# Reading a nanobody interface on a PemK/MazF-family toxin, change by change

The target is a type II toxin-antitoxin system toxin of the PemK/MazF family from *Pediococcus pentosaceus*; toxins of this family typically cut RNA. The binder is a nanobody, a single antibody domain that reaches its target mainly through three loops, CDR1 to CDR3. Both chains are numbered sequentially, not by an antibody scheme.

Target sequence: MAEIKRGDIYYVRLKKTGNHIQEGVRPCLVIQNDKGNEHSPNTIVAPITTAIKNKLATHVRIPYGRAIRGTILCEAVVTISKNSILKNRKSDHLSEETMSKVDEALKISVGL

Starting nanobody sequence: EVQLVESGGGLVQAGGSLRLSCVASGITISKTLLAWYRQPPGNERDWVATIEPDIRFYADSVKGRFTVSRDNAKNTLYLQMNSLEPEDTATYYCWDDDKDIWGQGTLVTVSS

Computed backbone of the complex, before any changes:
């Protein structure tokens, strides 16, 4: 597995966690800091969906033209094992501009 | 109304093959993330396979035996199941991520 970095998008097999995200495979954005990504068998991700839903301040739309399409759900962050990342899927990596919006959405999610 | 309808289930002997179909109406499946799940008798629903326009993912237990595909002209998702084993006995469901909807399920029984 190539090194996992904050801002990368991978397909992840998610377990049922009570956060309404269905068990199965979906694209997810890595949001854990890179020191944690280097040293831990786990990482933290926000799932991505193409479903059209009521807008929340914790939602960040991926700009058109990217390899991965959809909306990042910063209210639905989950810790996963790196073993849940599927190796045969091309990842994307979000721009600093988009990650700045993710940072703000994450702050809202956790009450900062 | 958006609807998914599975068919093609039945009784088959171990080592046999079945092809399941999931016909979609009210949505265009060519752009969505779609998946097959199965629920063995008395157990929770398990993920089987996921298809996107460009890539497919499979659970380890079915890899090499099952193939997911779609026919955009017929708006239909397929699951080709080969080398069936008694452990594959379950009700199989298709699921659409975009609308978060399920089909009614089709029962597959694999006898030894």
């Amino acid at each position: 597995m190539a090194e996992i970095k904050r801002g990368d998008i991978y397909y992840v097999r998610l377990k049922k966690t009570g956060n309404h995200i269905q068990e199965g495979v979906r694209p997810c954005l890595v949001i854990q800091n890179d020191k944690g990504n280097e040293h831990s068998p786990n990482t933290i991700v926000a799932p991505i969906t193409t479903a059209i839903k009521n807008k929340l301040a914790t939602h960040v739309r991926i700009p058109y033209g990217r390899a991965i399409r959809g909306t990042i759900l910063c209210e639905a962050v989950v810790t996963i094992s790196k073993n849940s990342i599927l190796k045969n899927r091309k990842s994307d990596h979000l721009s600093e501009e988009t990650m700045s919006k993710v940072d703000e959405a994450l702050k809202i999610s956790v009450g900062l | 109304e958006v609807q998914l309808v599975e068919s093609g289930g039945g009784l088959v002997q171990a080592g046999g093959s079945l092809r399941l179909s999931c016909v979609a109406s009210g949505i265009t499946i060519s752009k969505t993330l779609l998946a097959w799940y199965r629920q063995p008798p008395g157990n929770e629903r398990d993920w089987v396979a996921t298809i996107e326009p460009d890539i497919r993912f499979y659970a380890d237990s079915v890899k090499g035996r099952f193939t997911v595909s779609r026919d955009n002209a017929k708006n239909t998702l397929y699951l080709q199941m080969n080398s069936l084993e008694p452990e594959d006995t379950a009700t199989y469901y298709c699921w659409d991520d975009d609308k978060d909807i399920w089909g009614q399920g089709t029962l597959v029984t694999v006898s030894s």

The binding outcomes below are judged from interfaces in predicted structures, so poses and outcomes alike are computed, not measured.

The starting design sits across a surface built from target strand residues, including Tyr11, Arg13 and the Gly24–Arg26 stretch, and nearby loops. From CDR2, the binder's Phe57 lies against the target's Tyr11, Val25, Leu86 and Asn88, while Glu52 hydrogen-bonds to Tyr11 and the binder's Thr50 rests on Val25. From CDR3, Asp97 forms a salt bridge with the target's Arg26, and Trp95 covers Gln22. The framework contributes too: Trp47 packs over Arg13, Gly24 and Val25, while Tyr37 and Trp102 reach Gln22. In CDR1, the backbone of Lys31 hydrogen-bonds to Arg69. One awkward spot is Asp46, whose negative charge lies near the target's Glu23.

## Phe57→Trp

With Phe57→Trp in CDR2, the binder is expected to bind just as tightly as the starting design. Phe57 packs against the target's Tyr11, Val25, Leu86 and Asn88; Trp57 keeps all of these except Asn88. In CDR3, Asp97 and the backbone of Asp98 each gain a hydrogen bond to the target's Thr50. The likely reason for the even result is that one large aromatic side chain replaces another on a mostly greasy patch. The working design keeps Phe57.

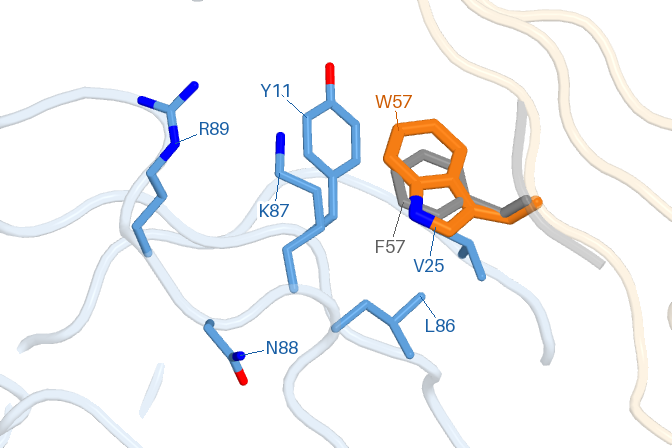
Phe57→Trp in close-up, with the old side chain gray, the new one orange and target residues, including Tyr11, Val25 and Leu86, blue. In every panel, a dashed line is a polar contact in that particular model; the text follows the consensus of the predictions, so the two can differ.

## Asp98→Ala

Under the Asp98→Ala variant, interaction with the target is predicted to be favored over the working design. This CDR3 residue lies at the edge of the target's Thr50 and Ala51, and touches them only lightly both before and after the change. The clearer difference is next door, where the side chain of Asp97 gains a hydrogen bond to the backbone of the target's Thr50. Perhaps Asp98 carries a charge that nothing on the target pairs with, so the small, neutral alanine costs less. Ala98 is carried forward.

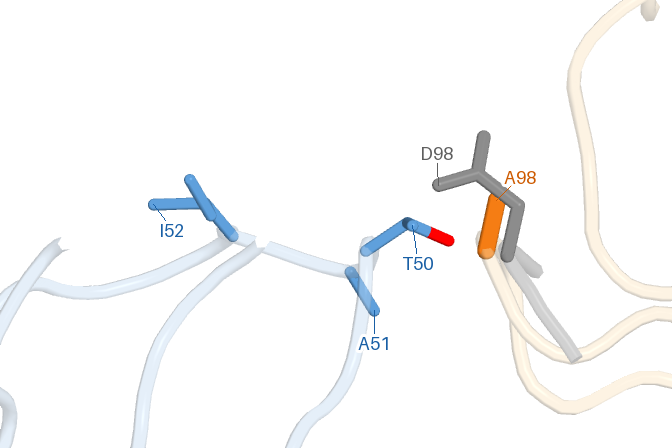
Close-up of Asp98→Ala beside the target's Thr50, Ala51 and Ile52.

## Phe57→Tyr, Asp97→Asn and Asp100→Leu

When you put Phe57→Tyr, Asp97→Asn and Asp100→Leu into the binder together, predicted affinity for the target falls sharply. In the working design, Phe57 packs on Tyr11, Val25, Leu86 and Lys87. Asp97 holds Arg26 through a salt bridge and hydrogen-bonds to Thr49 and the backbone of Thr50, while Asp100 only grazes Gln22. The variant has no reliably predicted placement, so its new contacts cannot be read. Asparagine lacks the charge needed to pair with Arg26, a plausible contributor, but the three changes cannot be separated here. The working design stays as it is.

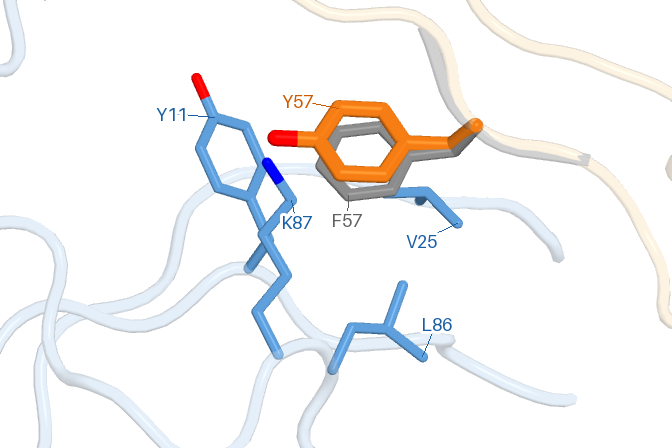
Close-up of Phe57→Tyr, laid onto the earlier design's pose, near the target's Tyr11, Val25, Leu86 and Lys87.

## Thr50→Tyr

Assuming the binder acquires Thr50→Tyr, the complex with the target is predicted to be far less stable. The binder's Thr50, in CDR2, makes only light contact with the target's Val25 in the working design. With tyrosine there, the binder can no longer be placed with confidence. A small side chain has become a large one, and crowding is the likeliest explanation. The change is dropped.

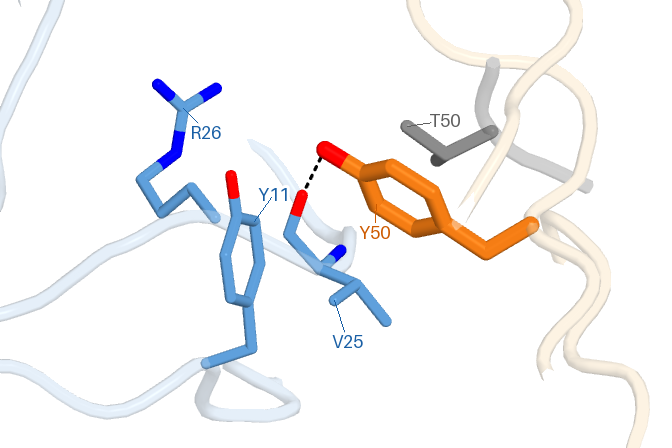
Close-up of the binder's Thr50→Tyr, with the target's Tyr11, Val25 and Arg26.

## Lys99→Ser

Introducing Lys99→Ser into the binder is predicted to raise its affinity for the target. Yet this CDR3 position has no lasting contact with the target, either as lysine or as serine. The change swaps a long, positively charged side chain for a short, neutral one, but the contacts do not explain why that should help. Ser99 joins the working design.

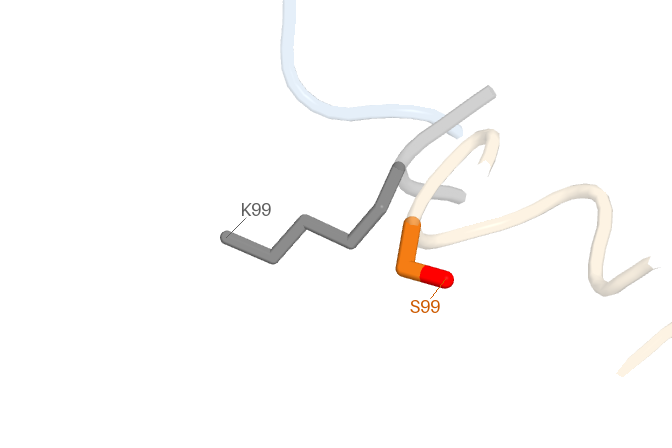
Close-up of Lys99→Ser, where no target residue is close enough to be drawn.

## Phe57→Arg

Phe57→Arg likely disfavors complex formation, and the predicted loss is large. Phe57 packs on the target's Tyr11, Val25, Leu86 and Lys87, and the arginine variant yields no dependable pose to compare. Unlike tryptophan at this position, arginine brings a positive charge to a mostly greasy patch that also contains the positively charged Lys87. That mismatch probably accounts for the loss. Phe57 remains.

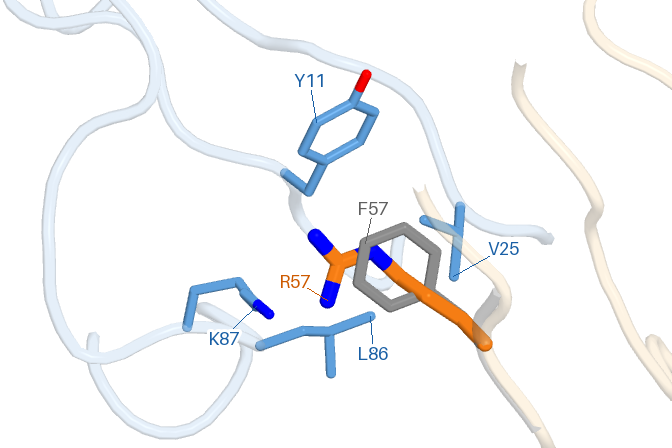
Close-up of Phe57→Arg, laid onto the earlier design's pose, facing the target's Tyr11, Val25, Leu86 and Lys87.

## Leu33→Asp

With Leu33→Asp in CDR1, the binder is expected to bind far less tightly than the working design. Leu33 packs against the target's Arg26, the same residue that Asp97 engages through its charge. An aspartate might seem a natural partner for arginine, but the prediction no longer settles on a clear interface. One inference is that this position needs leucine's greasy bulk more than a second negative charge. The working design keeps Leu33.

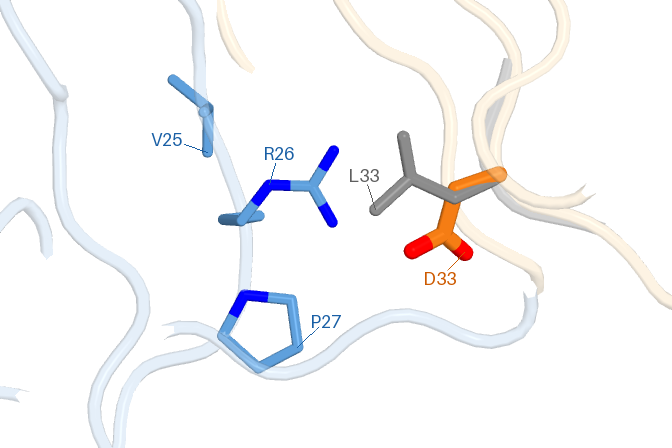
Close-up of Leu33→Asp, laid onto the earlier design's pose, with the target's Val25, Arg26 and Pro27.

## Ile55→Leu, Phe57→Ile and Asp97→Gln

Under the Ile55→Leu, Phe57→Ile and Asp97→Gln variant, interaction with the target is predicted to be strongly disfavored. Before the changes, Ile55 packs on Lys87 and Phe57 covers Tyr11, Val25, Leu86 and Lys87. Asp97 pairs with Arg26 and hydrogen-bonds to Thr49 and Thr50. None of the replacements has a trustworthy position. Glutamine is polar but uncharged, so losing the salt bridge may contribute, as may losing the aromatic ring at position 57. The combination does not say which matters most, and it is set aside.

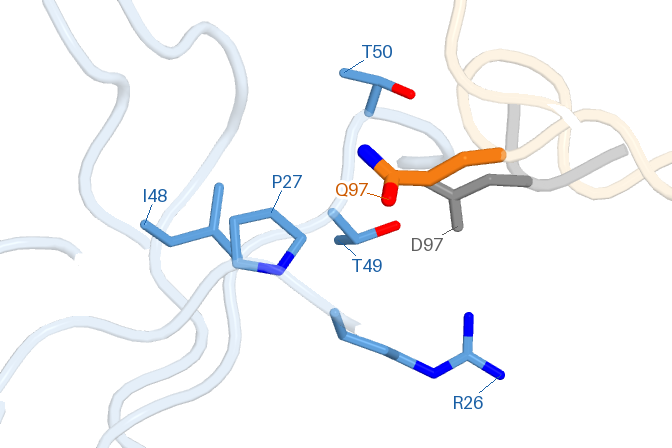
Close-up of Asp97→Gln, with target residues including Arg26, Thr49 and Thr50.

## Glu52→Tyr, Asp97→Trp and Ala98→Trp

When you put Glu52→Tyr, Asp97→Trp and Ala98→Trp into the binder, predicted affinity for the target drops steeply. Glu52 hydrogen-bonds to and packs on the target's Tyr11, Asp97 holds Arg26, Thr49 and Thr50, and Ala98 rests on Thr50. With three large aromatics in their place, no interface is predicted with confidence. Lost charge at Asp97 and added bulk in CDR3 are both reasonable suspects, though neither is isolated. The working design is unchanged.

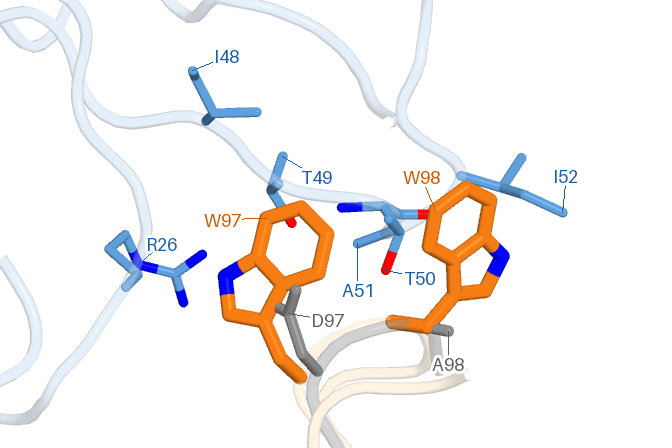
Close-up of Asp97→Trp and Ala98→Trp, laid onto the earlier design's pose, near target residues including Arg26, Thr49 and Thr50.

## Asp97→Leu

Assuming the binder acquires Asp97→Leu, the complex with the target is predicted to be far less stable. Here the position is tested alone. Asp97 makes a salt bridge with Arg26 and hydrogen bonds to Thr49 and Thr50, including the backbone of Thr50. Leucine is not much larger, but its side chain can form neither kind of contact, and the predicted pose becomes unreliable. Loss of charge and polarity is the natural inference. Asp97 stays.

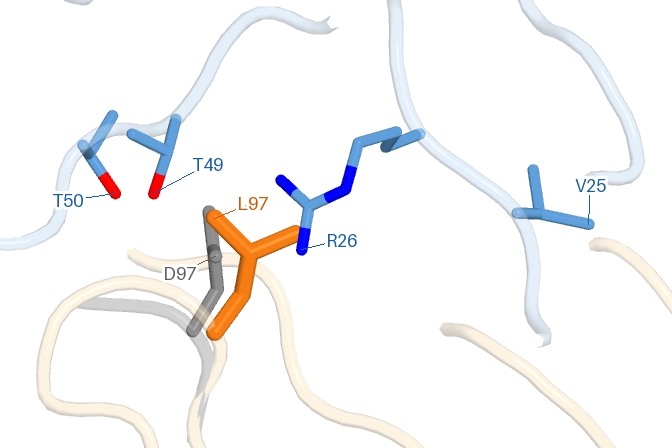
Close-up of Asp97→Leu, laid onto the earlier design's pose, with the target's Val25, Arg26, Thr49 and Thr50.

## Pro53→Arg

Introducing Pro53→Arg into the binder is predicted to raise its affinity for the target. Pro53, in CDR2, has no stable target contact. The side chain of Arg53 hydrogen-bonds to the backbone of the target's Ala67, although its positive charge also comes near Arg69. Elsewhere, Glu52 loses its packing on Tyr11 and Ile55 its packing on Lys87. The new hydrogen bond plausibly outweighs these costs. Arg53 is carried forward.

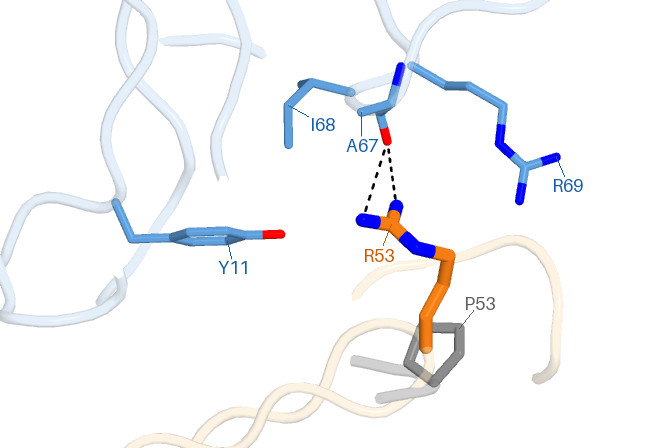
Close-up of Pro53→Arg, with the target's Tyr11, Ala67, Ile68 and Arg69.

## Lys31→Gly, Ile55→Leu and Arg56→Thr

Lys31→Gly, Ile55→Leu and Arg56→Thr together likely favor complex formation relative to the working design. Position 31, in CDR1, has no steady contact before or after. In CDR2, Leu55 packs on the target's Tyr11 just as Ile55 does, and Thr56 comes lightly against Lys87, where Arg56 has no settled partner. Removing two positive charges may ease repulsion near this part of the target, but the contacts barely change and no single change can take the credit. All three enter the working design.

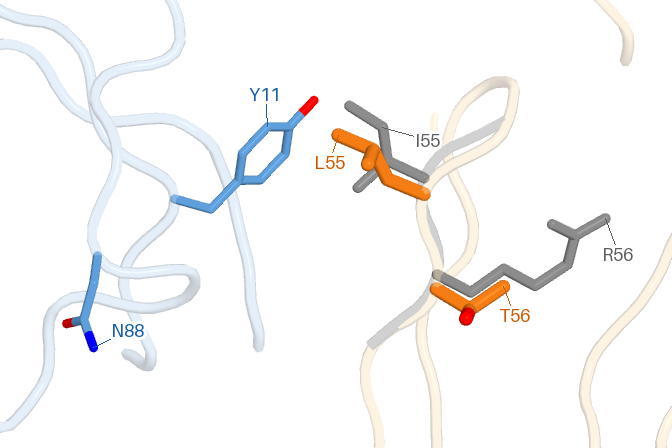
Close-up of Ile55→Leu and Arg56→Thr, with the target's Tyr11 and Asn88.

## Arg53→Thr, Leu55→Phe and Thr56→Tyr

With Arg53→Thr, Leu55→Phe and Thr56→Tyr, the binder is expected to bind far less tightly. Thr53 no longer reaches the backbone of the target's Ala67, and Tyr56 loses the light touch on Lys87, while Phe55 still packs on Tyr11. The damage spreads: the binder's Thr32 and the backbone of Ala98 lose hydrogen bonds to the target's Thr50, and Phe57 loses Lys87. Threonine's shorter side chain may explain the missing Ala67 contact, but not the whole loss. The working design keeps Arg53, Leu55 and Thr56.

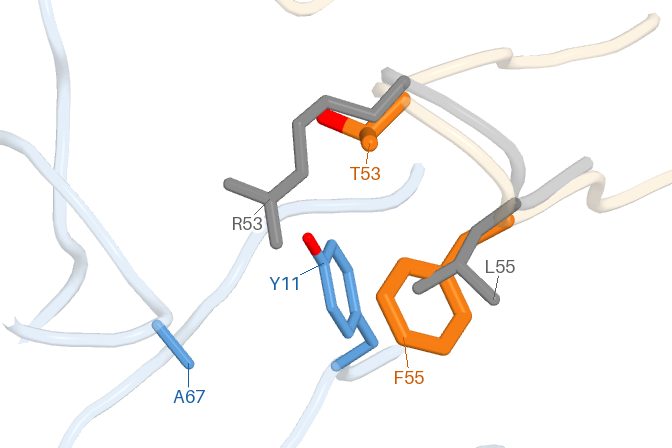
Close-up of Leu55→Phe and Arg53→Thr, with the target's Tyr11 and Ala67.

## Asp97→Ser

Under the Asp97→Ser variant, interaction with the target is predicted to be strongly disfavored. Ser97 remains near the target's Thr49, Thr50 and Ala51, but only lightly, and the salt bridge with Arg26 is gone. The binder's Thr32 also loses its hydrogen bond to Thr50, Leu33 its packing on Arg26, and the backbone of Trp47 its hydrogen bond to Glu23. Serine is polar but uncharged, so polarity alone appears insufficient here. The working design retains Asp97.

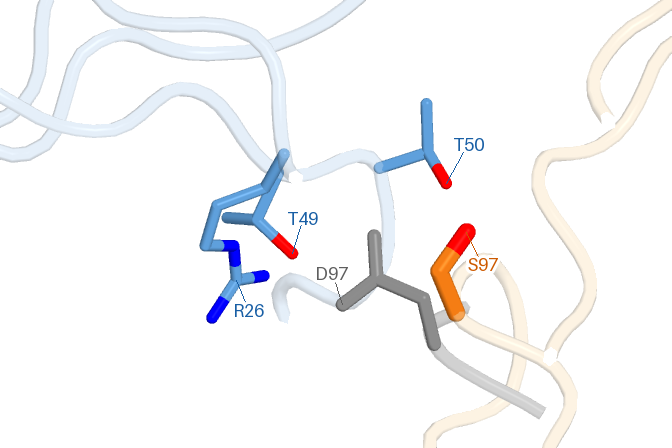
Close-up of Asp97→Ser, with the target's Arg26, Thr49 and Thr50.

## Arg53→Tyr

When you put Arg53→Tyr into the binder, predicted affinity for the target holds. Arg53 hydrogen-bonds to the backbone of Ala67; Tyr53 gives that up but hydrogen-bonds to and packs on Arg69. One productive set of contacts seems to replace another, with tyrosine offering both a polar group and an aromatic ring. With no predicted gain, Arg53 stays in the working design.

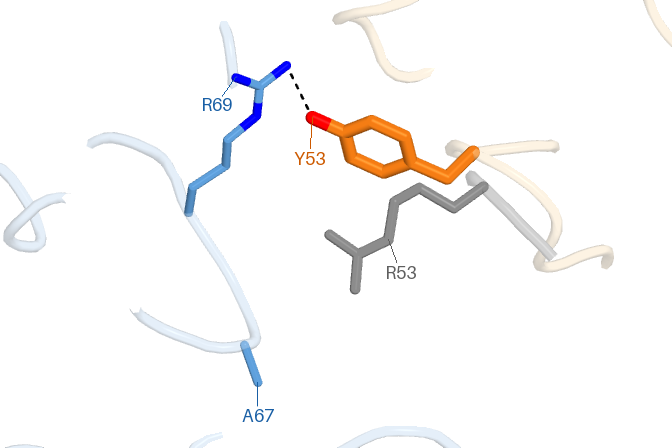
Close-up of Arg53→Tyr, with the target's Ala67 and Arg69.

## Leu33→Pro

Assuming the binder acquires Leu33→Pro, the complex with the target is predicted to be far less stable. Leu33 packs on the target's Arg26, and no confident interface remains to show what proline does instead. Proline is greasy but smaller and more rigid than leucine, so lost reach or a disturbed CDR1 loop could be responsible. The change is rejected.

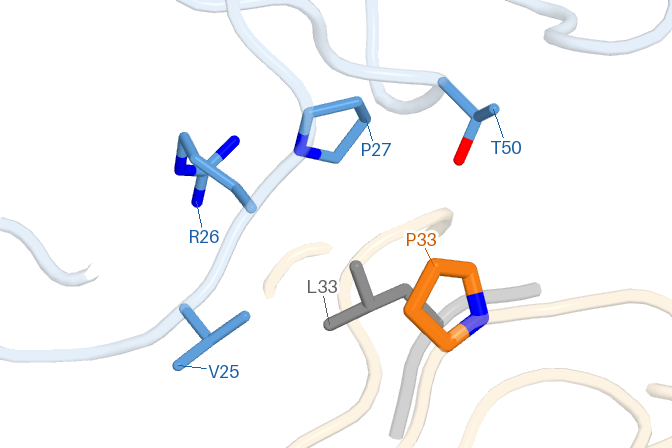
Close-up of Leu33→Pro, with the target's Val25, Arg26, Pro27 and Thr50.

## The resulting design

The best design overall is the working design that carries Lys31→Gly, Pro53→Arg, Ile55→Leu, Arg56→Thr, Asp98→Ala and Lys99→Ser. Its predicted improvement over the starting nanobody is large, and its modelled interface is confident.

Final nanobody sequence: EVQLVESGGGLVQAGGSLRLSCVASGITISGTLLAWYRQPPGNERDWVATIERDLTFYADSVKGRFTVSRDNAKNTLYLQMNSLEPEDTATYYCWDDASDIWGQGTLVTVSS

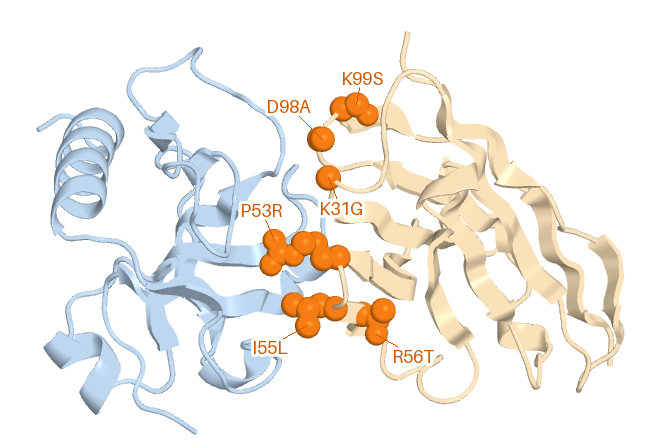
The whole final complex, with the target pale blue, the binder pale orange and the side chains that differ from the start shown as orange spheres.

## What this target wants from a binder

The predictions favor a negative charge at binder position 97, facing the target's Arg26 and its Thr49–Thr50 loop. Leucine and serine each fail there alone; asparagine, glutamine and tryptophan appear only in failed combinations, so their separate effects remain uncertain.

At position 57, they favor a large aromatic against Tyr11, Val25 and Leu86. Phenylalanine and tryptophan are predicted to serve equally well, whereas arginine is strongly disfavored. Tyrosine and isoleucine are untested on their own. At position 33, leucine is favored against Arg26, and both aspartate and proline are best avoided. The binder's Thr50 should stay small, at least compared with tyrosine.

Position 53 is more flexible. Arginine improves on proline by reaching the backbone of Ala67, and tyrosine does as well through Arg69. Threonine is in doubt because it was tried only alongside other changes. At position 98, alanine is favored over aspartate; tryptophan is suspect but not isolated. Ser99 is favored over lysine for reasons the contacts do not reveal. Gly31, Leu55 and Thr56 are favored as a set, not individually.

The framework also matters in the final model. Trp47 packs along Arg13 and Glu23–Val25, Tyr37 engages Gln22 and Glu23, and Glu44 and Asp46 form salt bridges with Lys16. None of these framework residues was varied, so keeping them is a cautious choice, not a tested rule.